Mutational analysis of a minibinder against a DUF1643 protein

The site on the DUF1643 domain-containing protein from Lachnospira eligens posed a mixed chemical problem. A binder had to supply hydrogen-bond partners for the backbone of a strand while accommodating nonpolar and charged side chains along that strand and a nearby helix. All structures and binding effects described here were computed, not measured.

Target sequence: MESKKEQLITEVVYQGNHTYEIKKTIDGFKGDKAILIGLYPTVDGDNITKIDSTQLHLINHMKELGLNEVRIMNLYSEVFDRKPTTSQLTYDKENFEYITQAVNTAGEYKLIIAYGSSHSSNKTTNTLKKNLLEAISNSKAKDRVYQISSVAKF

Starting minibinder, 83 residues: QADYETFIVLAPLNQPAPDVRDVDSAANREIERRAIRAAYRYKRERRAPIYLAAKRFPDGRLYYVIFDEEGRILERFPIRRLQ

The two are predicted to dock like this:
Amino acid sequence: MESKKEQLITEVVYQGNHTYEIKKTIDGFKGDKAILIGLYPTVDGDNITKIDSTQLHLINHMKELGLNEVRIMNLYSEVFDRKPTTSQLTYDKENFEYITQAVNTAGEYKLIIAYGSSHSSNKTTNTLKKNLLEAISNSKAKDRVYQISSVAKF
Amino acid sequence: QADYETFIVLAPLNQPAPDVRDVDSAANREIERRAIRAAYRYKRERRAPIYLAAKRFPDGRLYYVIFDEEGRILERFPIRRLQ
């Protein structure tokens, strides 16, 4: 019978009902660091220990992916009580600048694109995706851009 | 029943346009089933590890791709784009 202790550290950067970053760090595990860009946050400054399903899946796979730190950012920053409708997702210039500054200053961080193809008919979302990928292509991180993929082995 | 394993990887995203369309429809589920059946056939014929993943190609389209341990593509199946 053995016992082991491990720490998972959460840090949230927020203002009002906008969440700009949720950072997850596994203390004591050596690994790479990543910025992950999703669509919208579900955690605000009032309860930073809340774990949604996206965070749960990420946390459960961080070590398998070789990551000891993930900075979770999103195309949209506003937090809603329920899944937002397309019309509720509005551009936030401060959020876009937060992402681009993080991408340009993070050094050797991997970039993980996690927003998928959702809201593909929304002009604002399509413009944000385009502008973000252009900013990444002009950054030092342009050769470290990834997506999470599932592979079946037979 | 199923004797294939799945695992999670960080796959390179080598395109400037971001709009990869994930497709979840009856038609694409049938395409996936055909790809799985083909993967089993290749495994039997080659007696070697066979892999299946959804991959985006330089033409911007998504495919289910069957590939061998060396990364050689054995067959690919176009994924229908959502409207």

In the starting model, the binder's first strand paired with the target between Gln147 and Lys153. Its second strand hydrogen-bonded to target Ala152 and Phe154, and its first helix lay against Phe154. Each mutant was made from, and compared with, the running best, initially this starting design.

Mutant 1. Changing Glu5 to Asp lowered computed binding. Both residues made the same backbone hydrogen bond from the binder's first strand to target Lys153, while binder Leu13 lost contact with target Tyr146. The shorter acid may have suited the strand less well, since aspartate has a low strand propensity. The mutation was dropped.

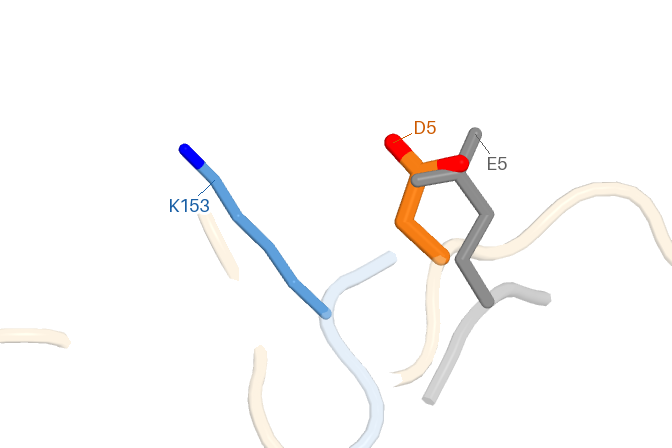
Glu5 to Asp beside target Lys153, with the old side chain in gray, the new one in orange and the target in blue. Throughout, dashed lines are the polar contacts of just the one model drawn; a bond that most other predictions lack is treated as absent in the text.

Mutant 2. Together, Leu13 to Trp, Ala39 to Tyr and Tyr40 to Arg were expected to hurt badly. The loop residue Leu13 had rested against target Ile113, Val145, Tyr146 and Gln147, and helix residues 39 and 40 against target Phe154. The mutant could not be placed reliably. Crowding by the new rings was plausible, but no single mutation could be blamed, and none was kept.

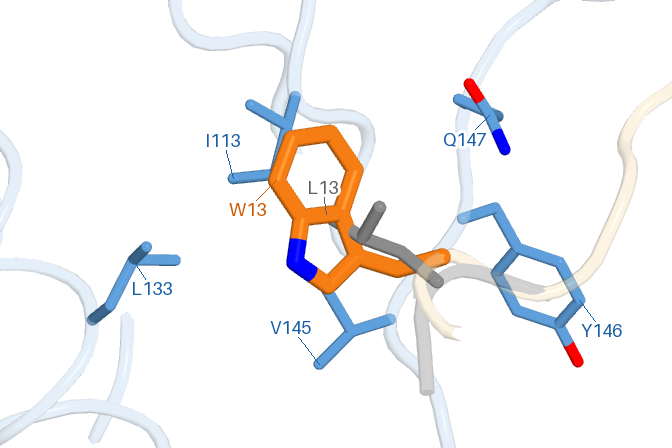
Leu13 to Trp with target Ile113, Leu133, Val145, Tyr146 and Gln147.

Mutant 3. With Tyr4 to Phe, Ala11 to Pro and Ile36 to Leu, computed binding fell steeply, and the set was discarded. Binder Tyr4 and Ile36 had touched target Phe154, and the Ala11 backbone had bonded to target Gln147. The new binding mode was uncertain. Proline lacks an amide hydrogen and disrupts strand pairing, making it a likely but unproven cause.

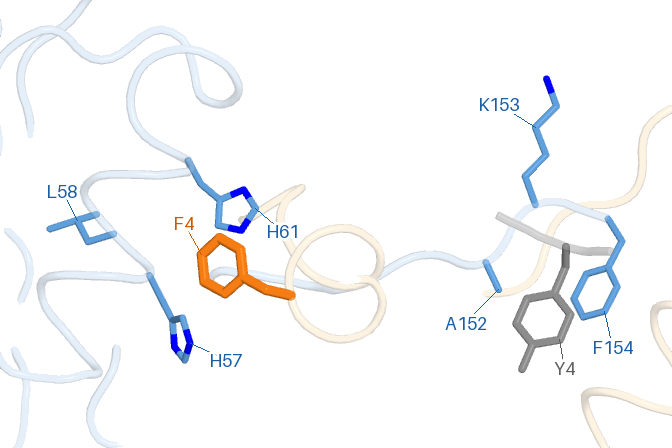
Tyr4 to Phe, overlaid on the earlier pose, near target Ala152, Lys153 and Phe154.

Mutant 4. Leu10 to Ala was expected to hurt severely. From the first strand, leucine had reached a nonpolar patch formed by target Leu65, Ile112 and Tyr146. The mutant had no dependable docked structure, but a methyl group presumably left much of that patch uncovered. Leucine was retained.

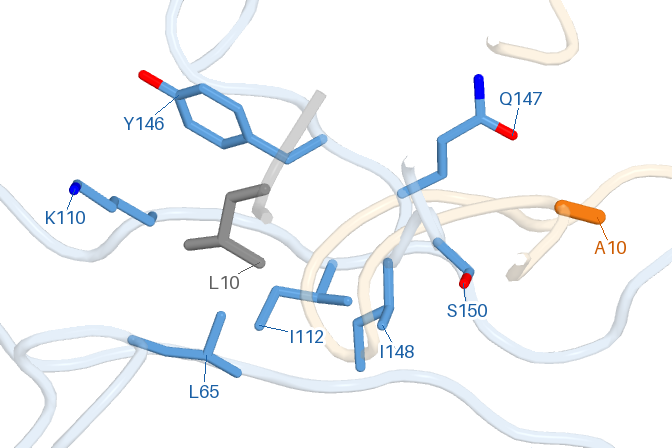
Leu10 to Ala, overlaid on the earlier pose, with target Leu65, Ile112 and Tyr146.

Mutant 5. Asn14 to Asp left computed binding essentially unchanged. Neither residue at this loop position contacted the target consistently, which probably explained the tolerance for a charge. Elsewhere, the backbone of binder Ala17 gained a hydrogen bond to target Gln147, and binder Leu13 left target Tyr146. The running best stayed as it was.

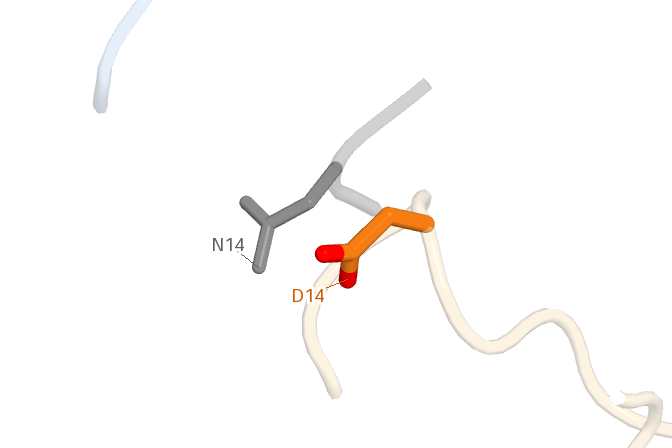
Asn14 to Asp, with no target residue near enough to be drawn.

Mutant 6. Computed binding went down with Ala11 to Leu and Leu52 to Trp, and neither was adopted. Both were strand positions: Ala11 had formed a backbone bond with target Gln147, while Leu52 had formed one with target Ala152 and leaned against Phe154. Either larger side chain might have disturbed the pairing, although the mutant's pose was too uncertain to tell.

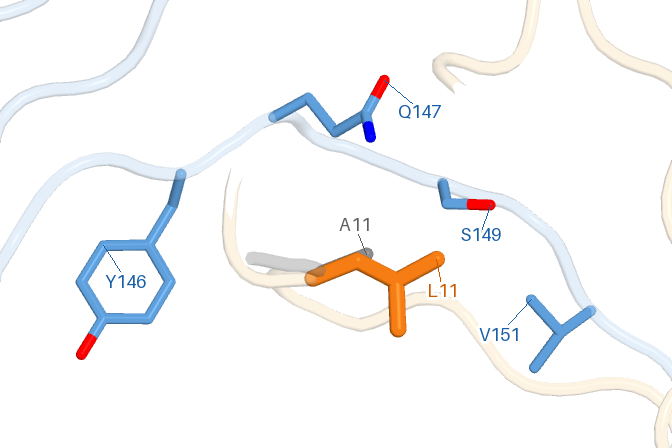
Ala11 to Leu with target Tyr146, Gln147, Ser149 and Val151.

Mutant 7. Leu10 to Tyr, Pro12 to Asn and Val20 to Ser produced a large drop in computed binding. Binder Pro12 had only grazed target residues 145 to 147, and Val20 had no lasting contact. No trustworthy complex emerged. Suspicion fell on the bulky, hydroxyl-bearing ring replacing Leu10 at the nonpolar patch, but its effect was not isolated. The set was dropped.

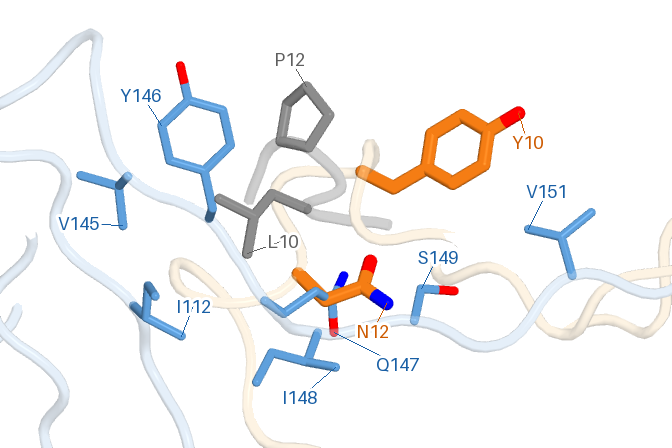
Leu10 to Tyr and Pro12 to Asn, overlaid on the earlier pose, near target Ile112, Val145, Tyr146 and Gln147.

Mutant 8. Ala39 to Gln was expected to hurt greatly and was not kept. The alanine methyl had projected from the binder's helix against target Phe154. Although the mutant's placement was unresolved, a longer, polar side chain seemed a poor match for close contact with that ring.

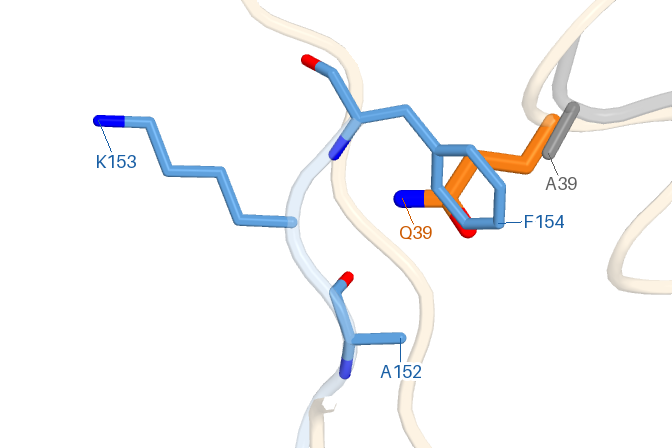
Ala39 to Gln, overlaid on the earlier pose, with target Ala152, Lys153 and Phe154.

Mutant 9. The combination of Thr6 to Ile, Phe7 to Tyr and Pro12 to Val sent computed binding sharply down. In the first strand, Thr6 had touched target Ala152, Phe7 had covered target Val151 and Lys153, and Pro12 had been marginal. All the new residues generally suit strands, and without a reliable pose the loss went unexplained. None was carried forward.

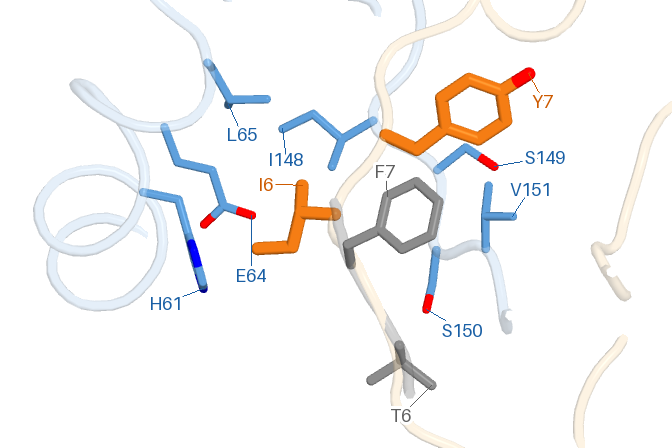
Phe7 to Tyr and Thr6 to Ile, overlaid on the earlier pose, near target His61, Glu64, Ser150 and Val151.

Mutant 10. Ala11 to Gly with Pro12 to Gly was expected to hurt substantially. These residues ended the first strand, where Ala11 had paired with target Gln147. The mutant did not settle into a credible complex. Consecutive glycines probably made this segment too flexible to hold its register, and both were discarded.

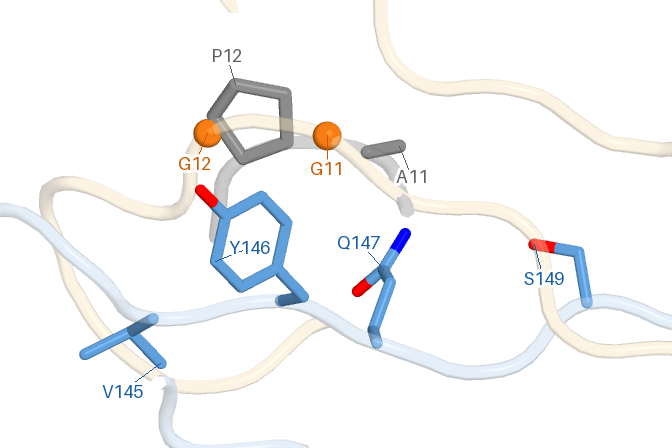
Ala11 to Gly and Pro12 to Gly with target Val145, Tyr146, Gln147 and Ser149.

Mutant 11. Phe7 to Leu and Leu10 to Ile together reduced computed binding. The pair preserved nonpolar character but altered the shapes that had met target Val151 and Lys153 at position 7, and target Leu65, Ile112 and Tyr146 at position 10. The resulting pose was doubtful. Shape apparently mattered at one or both positions, and the original residues stayed.

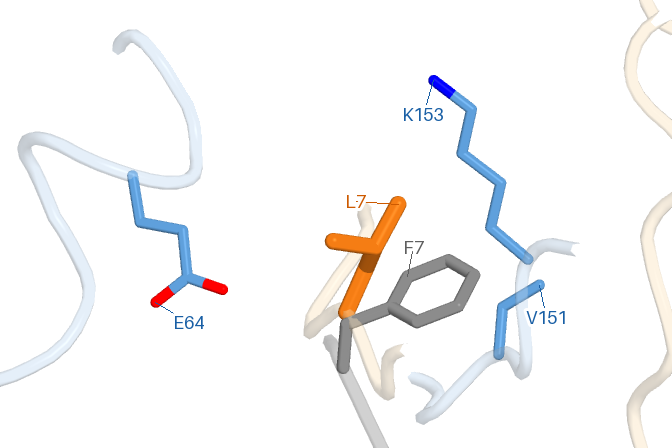
Phe7 to Leu with target Glu64, Val151 and Lys153.

Mutant 12. Ala39 to Ile was expected to hurt, though less than glutamine had, and was rejected. Again, the contact with target Phe154 gave way to an uncertain pose. Because polar and nonpolar replacements both lowered computed binding, limited room at this helix position was the simplest inference.

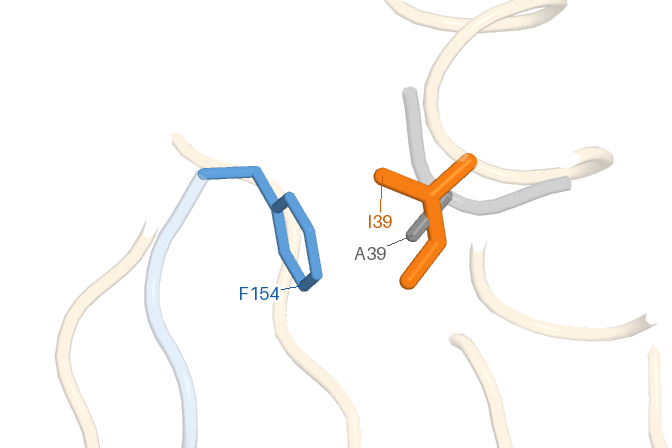
Ala39 to Ile, overlaid on the earlier pose, beside target Phe154.

Mutant 13. Ile8 to Leu raised computed binding markedly and became the running best. Isoleucine had reached from the first strand to target His61 and Ile148. Leucine kept those contacts, added target Ser150, and hydrogen-bonded through its backbone to target Glu64. Branching farther from the backbone probably fitted the space between the target's helix and strand better. Binder Ala17 and Asp19 also gained hydrogen bonds to target Gln147 and Ser117, respectively, while binder Leu13 lost target Tyr146.

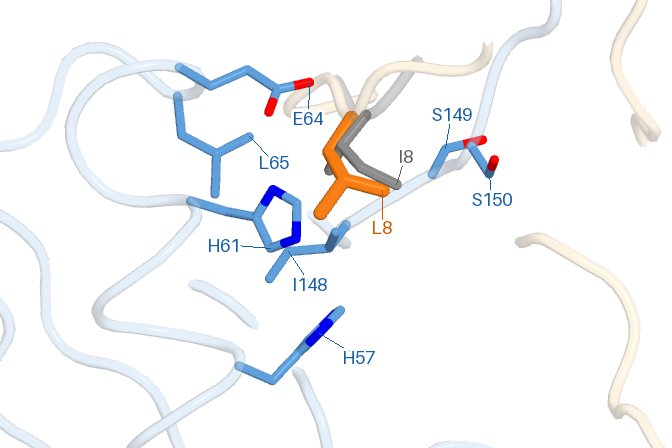
Ile8 to Leu with target His61, Glu64, Ile148 and Ser150.

Mutant 14. Pro16 to Ser with Ala53 to Leu was expected to help, and both entered the running best. Where the loop proline had only brushed target Gln147, serine sat against it and formed a hydrogen bond, although binder Gln15 lost its backbone bond to that residue. In the second strand, leucine kept alanine's contact with target Val151 and may have covered it more fully. Either mutation could have supplied the gain.

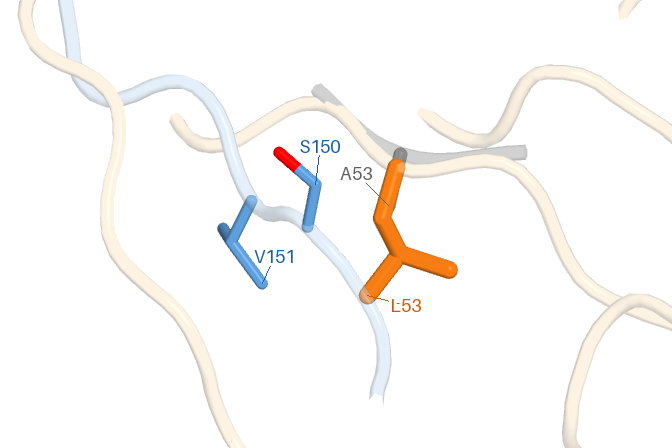
Ala53 to Leu with target Ser150 and Val151.

Mutant 15. Computed binding dropped far below the running best with Phe7 to Thr, Asn14 to Gly and Glu70 to Arg. Thr7 kept the backbone bond to target Val151 but lost the side-chain contact, instead touching target Lys153 and bonding to target Glu64. The loop residues Gly14 and Arg70, previously free of steady contacts, made backbone bonds to target Gln147 and Tyr146. Binder Phe67 reached Val151, but binder Thr6, Leu8 and Val9 lost contact with target Ala152, Ile148 and Ser149, respectively. The new hydrogen bonds apparently could not offset a looser strand fit, and the set was dropped.

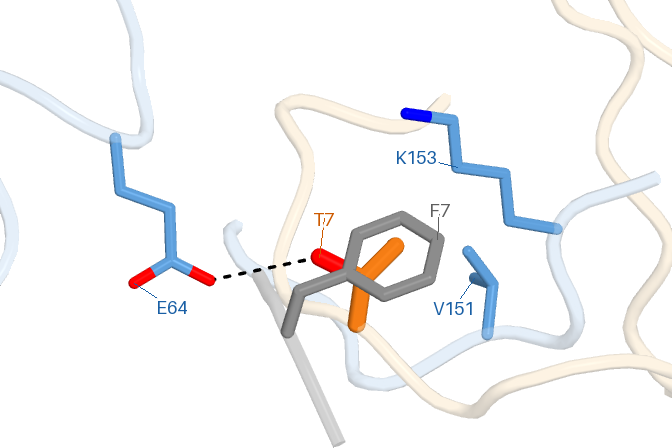
Phe7 to Thr with target Glu64, Val151 and Lys153.

Mutant 16. Val9 to Ala was expected to hurt. The first strand's backbone bond to target Ser149 survived, but valine's side-chain contacts with target Ser149 and Val151 disappeared. Its branched side chain had probably both covered that surface and favored the strand conformation, and it was retained.

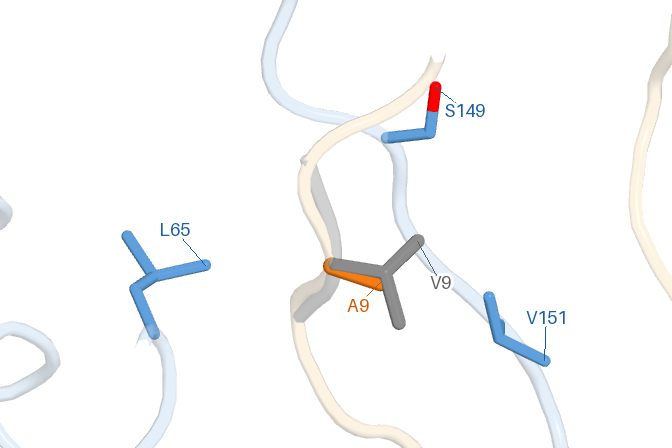
Val9 to Ala with target Leu65, Ser149 and Val151.

Mutant 17. After Leu13 to Ala and Gln15 to Arg, computed binding went down heavily. Ala13 still bonded to target Val145 and touched it and Tyr146, but no longer reached target Ile113. Position 15 had no persistent contact as either residue. The binder shifted, separating its Thr6 from target Ala152 and its Ser16 from target Gln147. Loss of a nonpolar anchor in the loop was the likelier cause, though not tested alone. Neither mutation was kept.

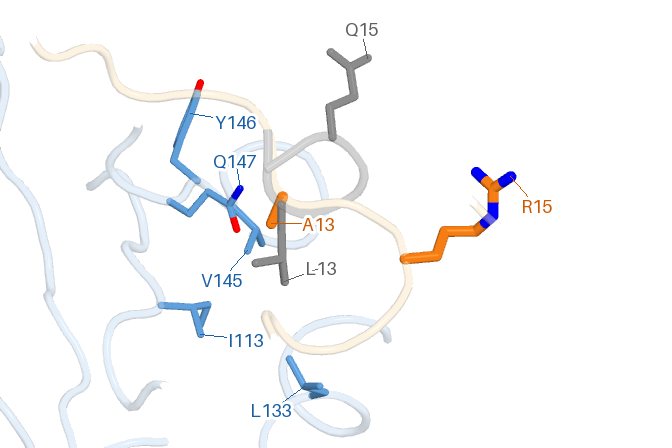
Leu13 to Ala and Gln15 to Arg with target Ile113, Leu133, Val145, Tyr146 and Gln147.

Mutant 18. Asp3 to Asn, Glu5 to Tyr and Tyr40 to Glu raised computed binding and were all carried forward. Tyr5 kept the backbone bond to target Lys153 and added side-chain contact, plausibly by laying its ring along the lysine. The loop residue Asn3 lightly touched target Lys153 and Phe154, which aspartate had not steadily done, and Glu40 preserved the helix contact with Phe154. Their separate contributions were unknown.

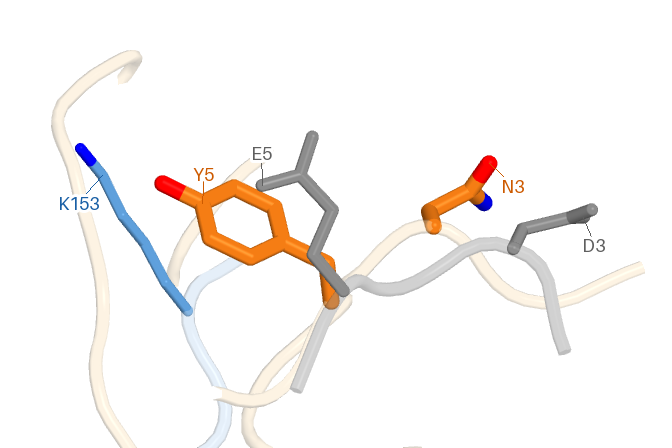
Glu5 to Tyr and Asp3 to Asn beside target Lys153.

Mutant 18 was the best design overall, with a confidently modelled interface and far stronger computed binding than the start. It carried Asp3 to Asn, Glu5 to Tyr, Ile8 to Leu, Pro16 to Ser, Tyr40 to Glu and Ala53 to Leu.

Final sequence: QANYYTFLVLAPLNQSAPDVRDVDSAANREIERRAIRAAERYKRERRAPIYLLAKRFPDGRLYYVIFDEEGRILERFPIRRLQ

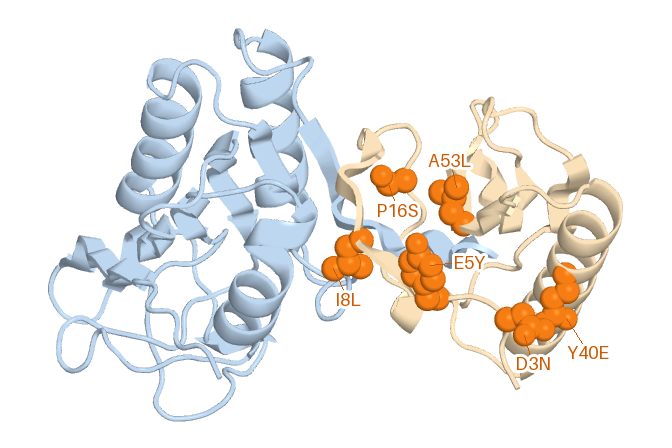
The final complex, with the target in pale blue, the binder in pale orange and side chains differing from the start as orange spheres.

The predictions favored a binder that paired its backbone with the target from Val145 to Phe154 and added closely fitted, largely nonpolar side chains. Single mutations supported leucine at binder position 8 against target His61, Ile148 and Ser150; valine at 9 over Ser149 and Val151; leucine at 10 against Leu65, Ile112 and Tyr146; and a small alanine at 39 beside Phe154. Combined mutations gave weaker support for aromatic rings at binder positions 5 and 7 along target Lys153 and Val151, leucine at 13 against Ile113, serine at 16 beside Gln147, and leucine at 53 against Val151.

The predictions disfavored trimming binder positions 9 or 10 to alanine, enlarging position 39, or placing aspartate at 5. Proline at 11, glycines at 11 and 12, and bulky rings at 10, 13 or 52 appeared only in combinations that lowered computed binding, so they warranted caution. Added hydrogen bonds did not appear to compensate for lost side-chain fit along the paired strand.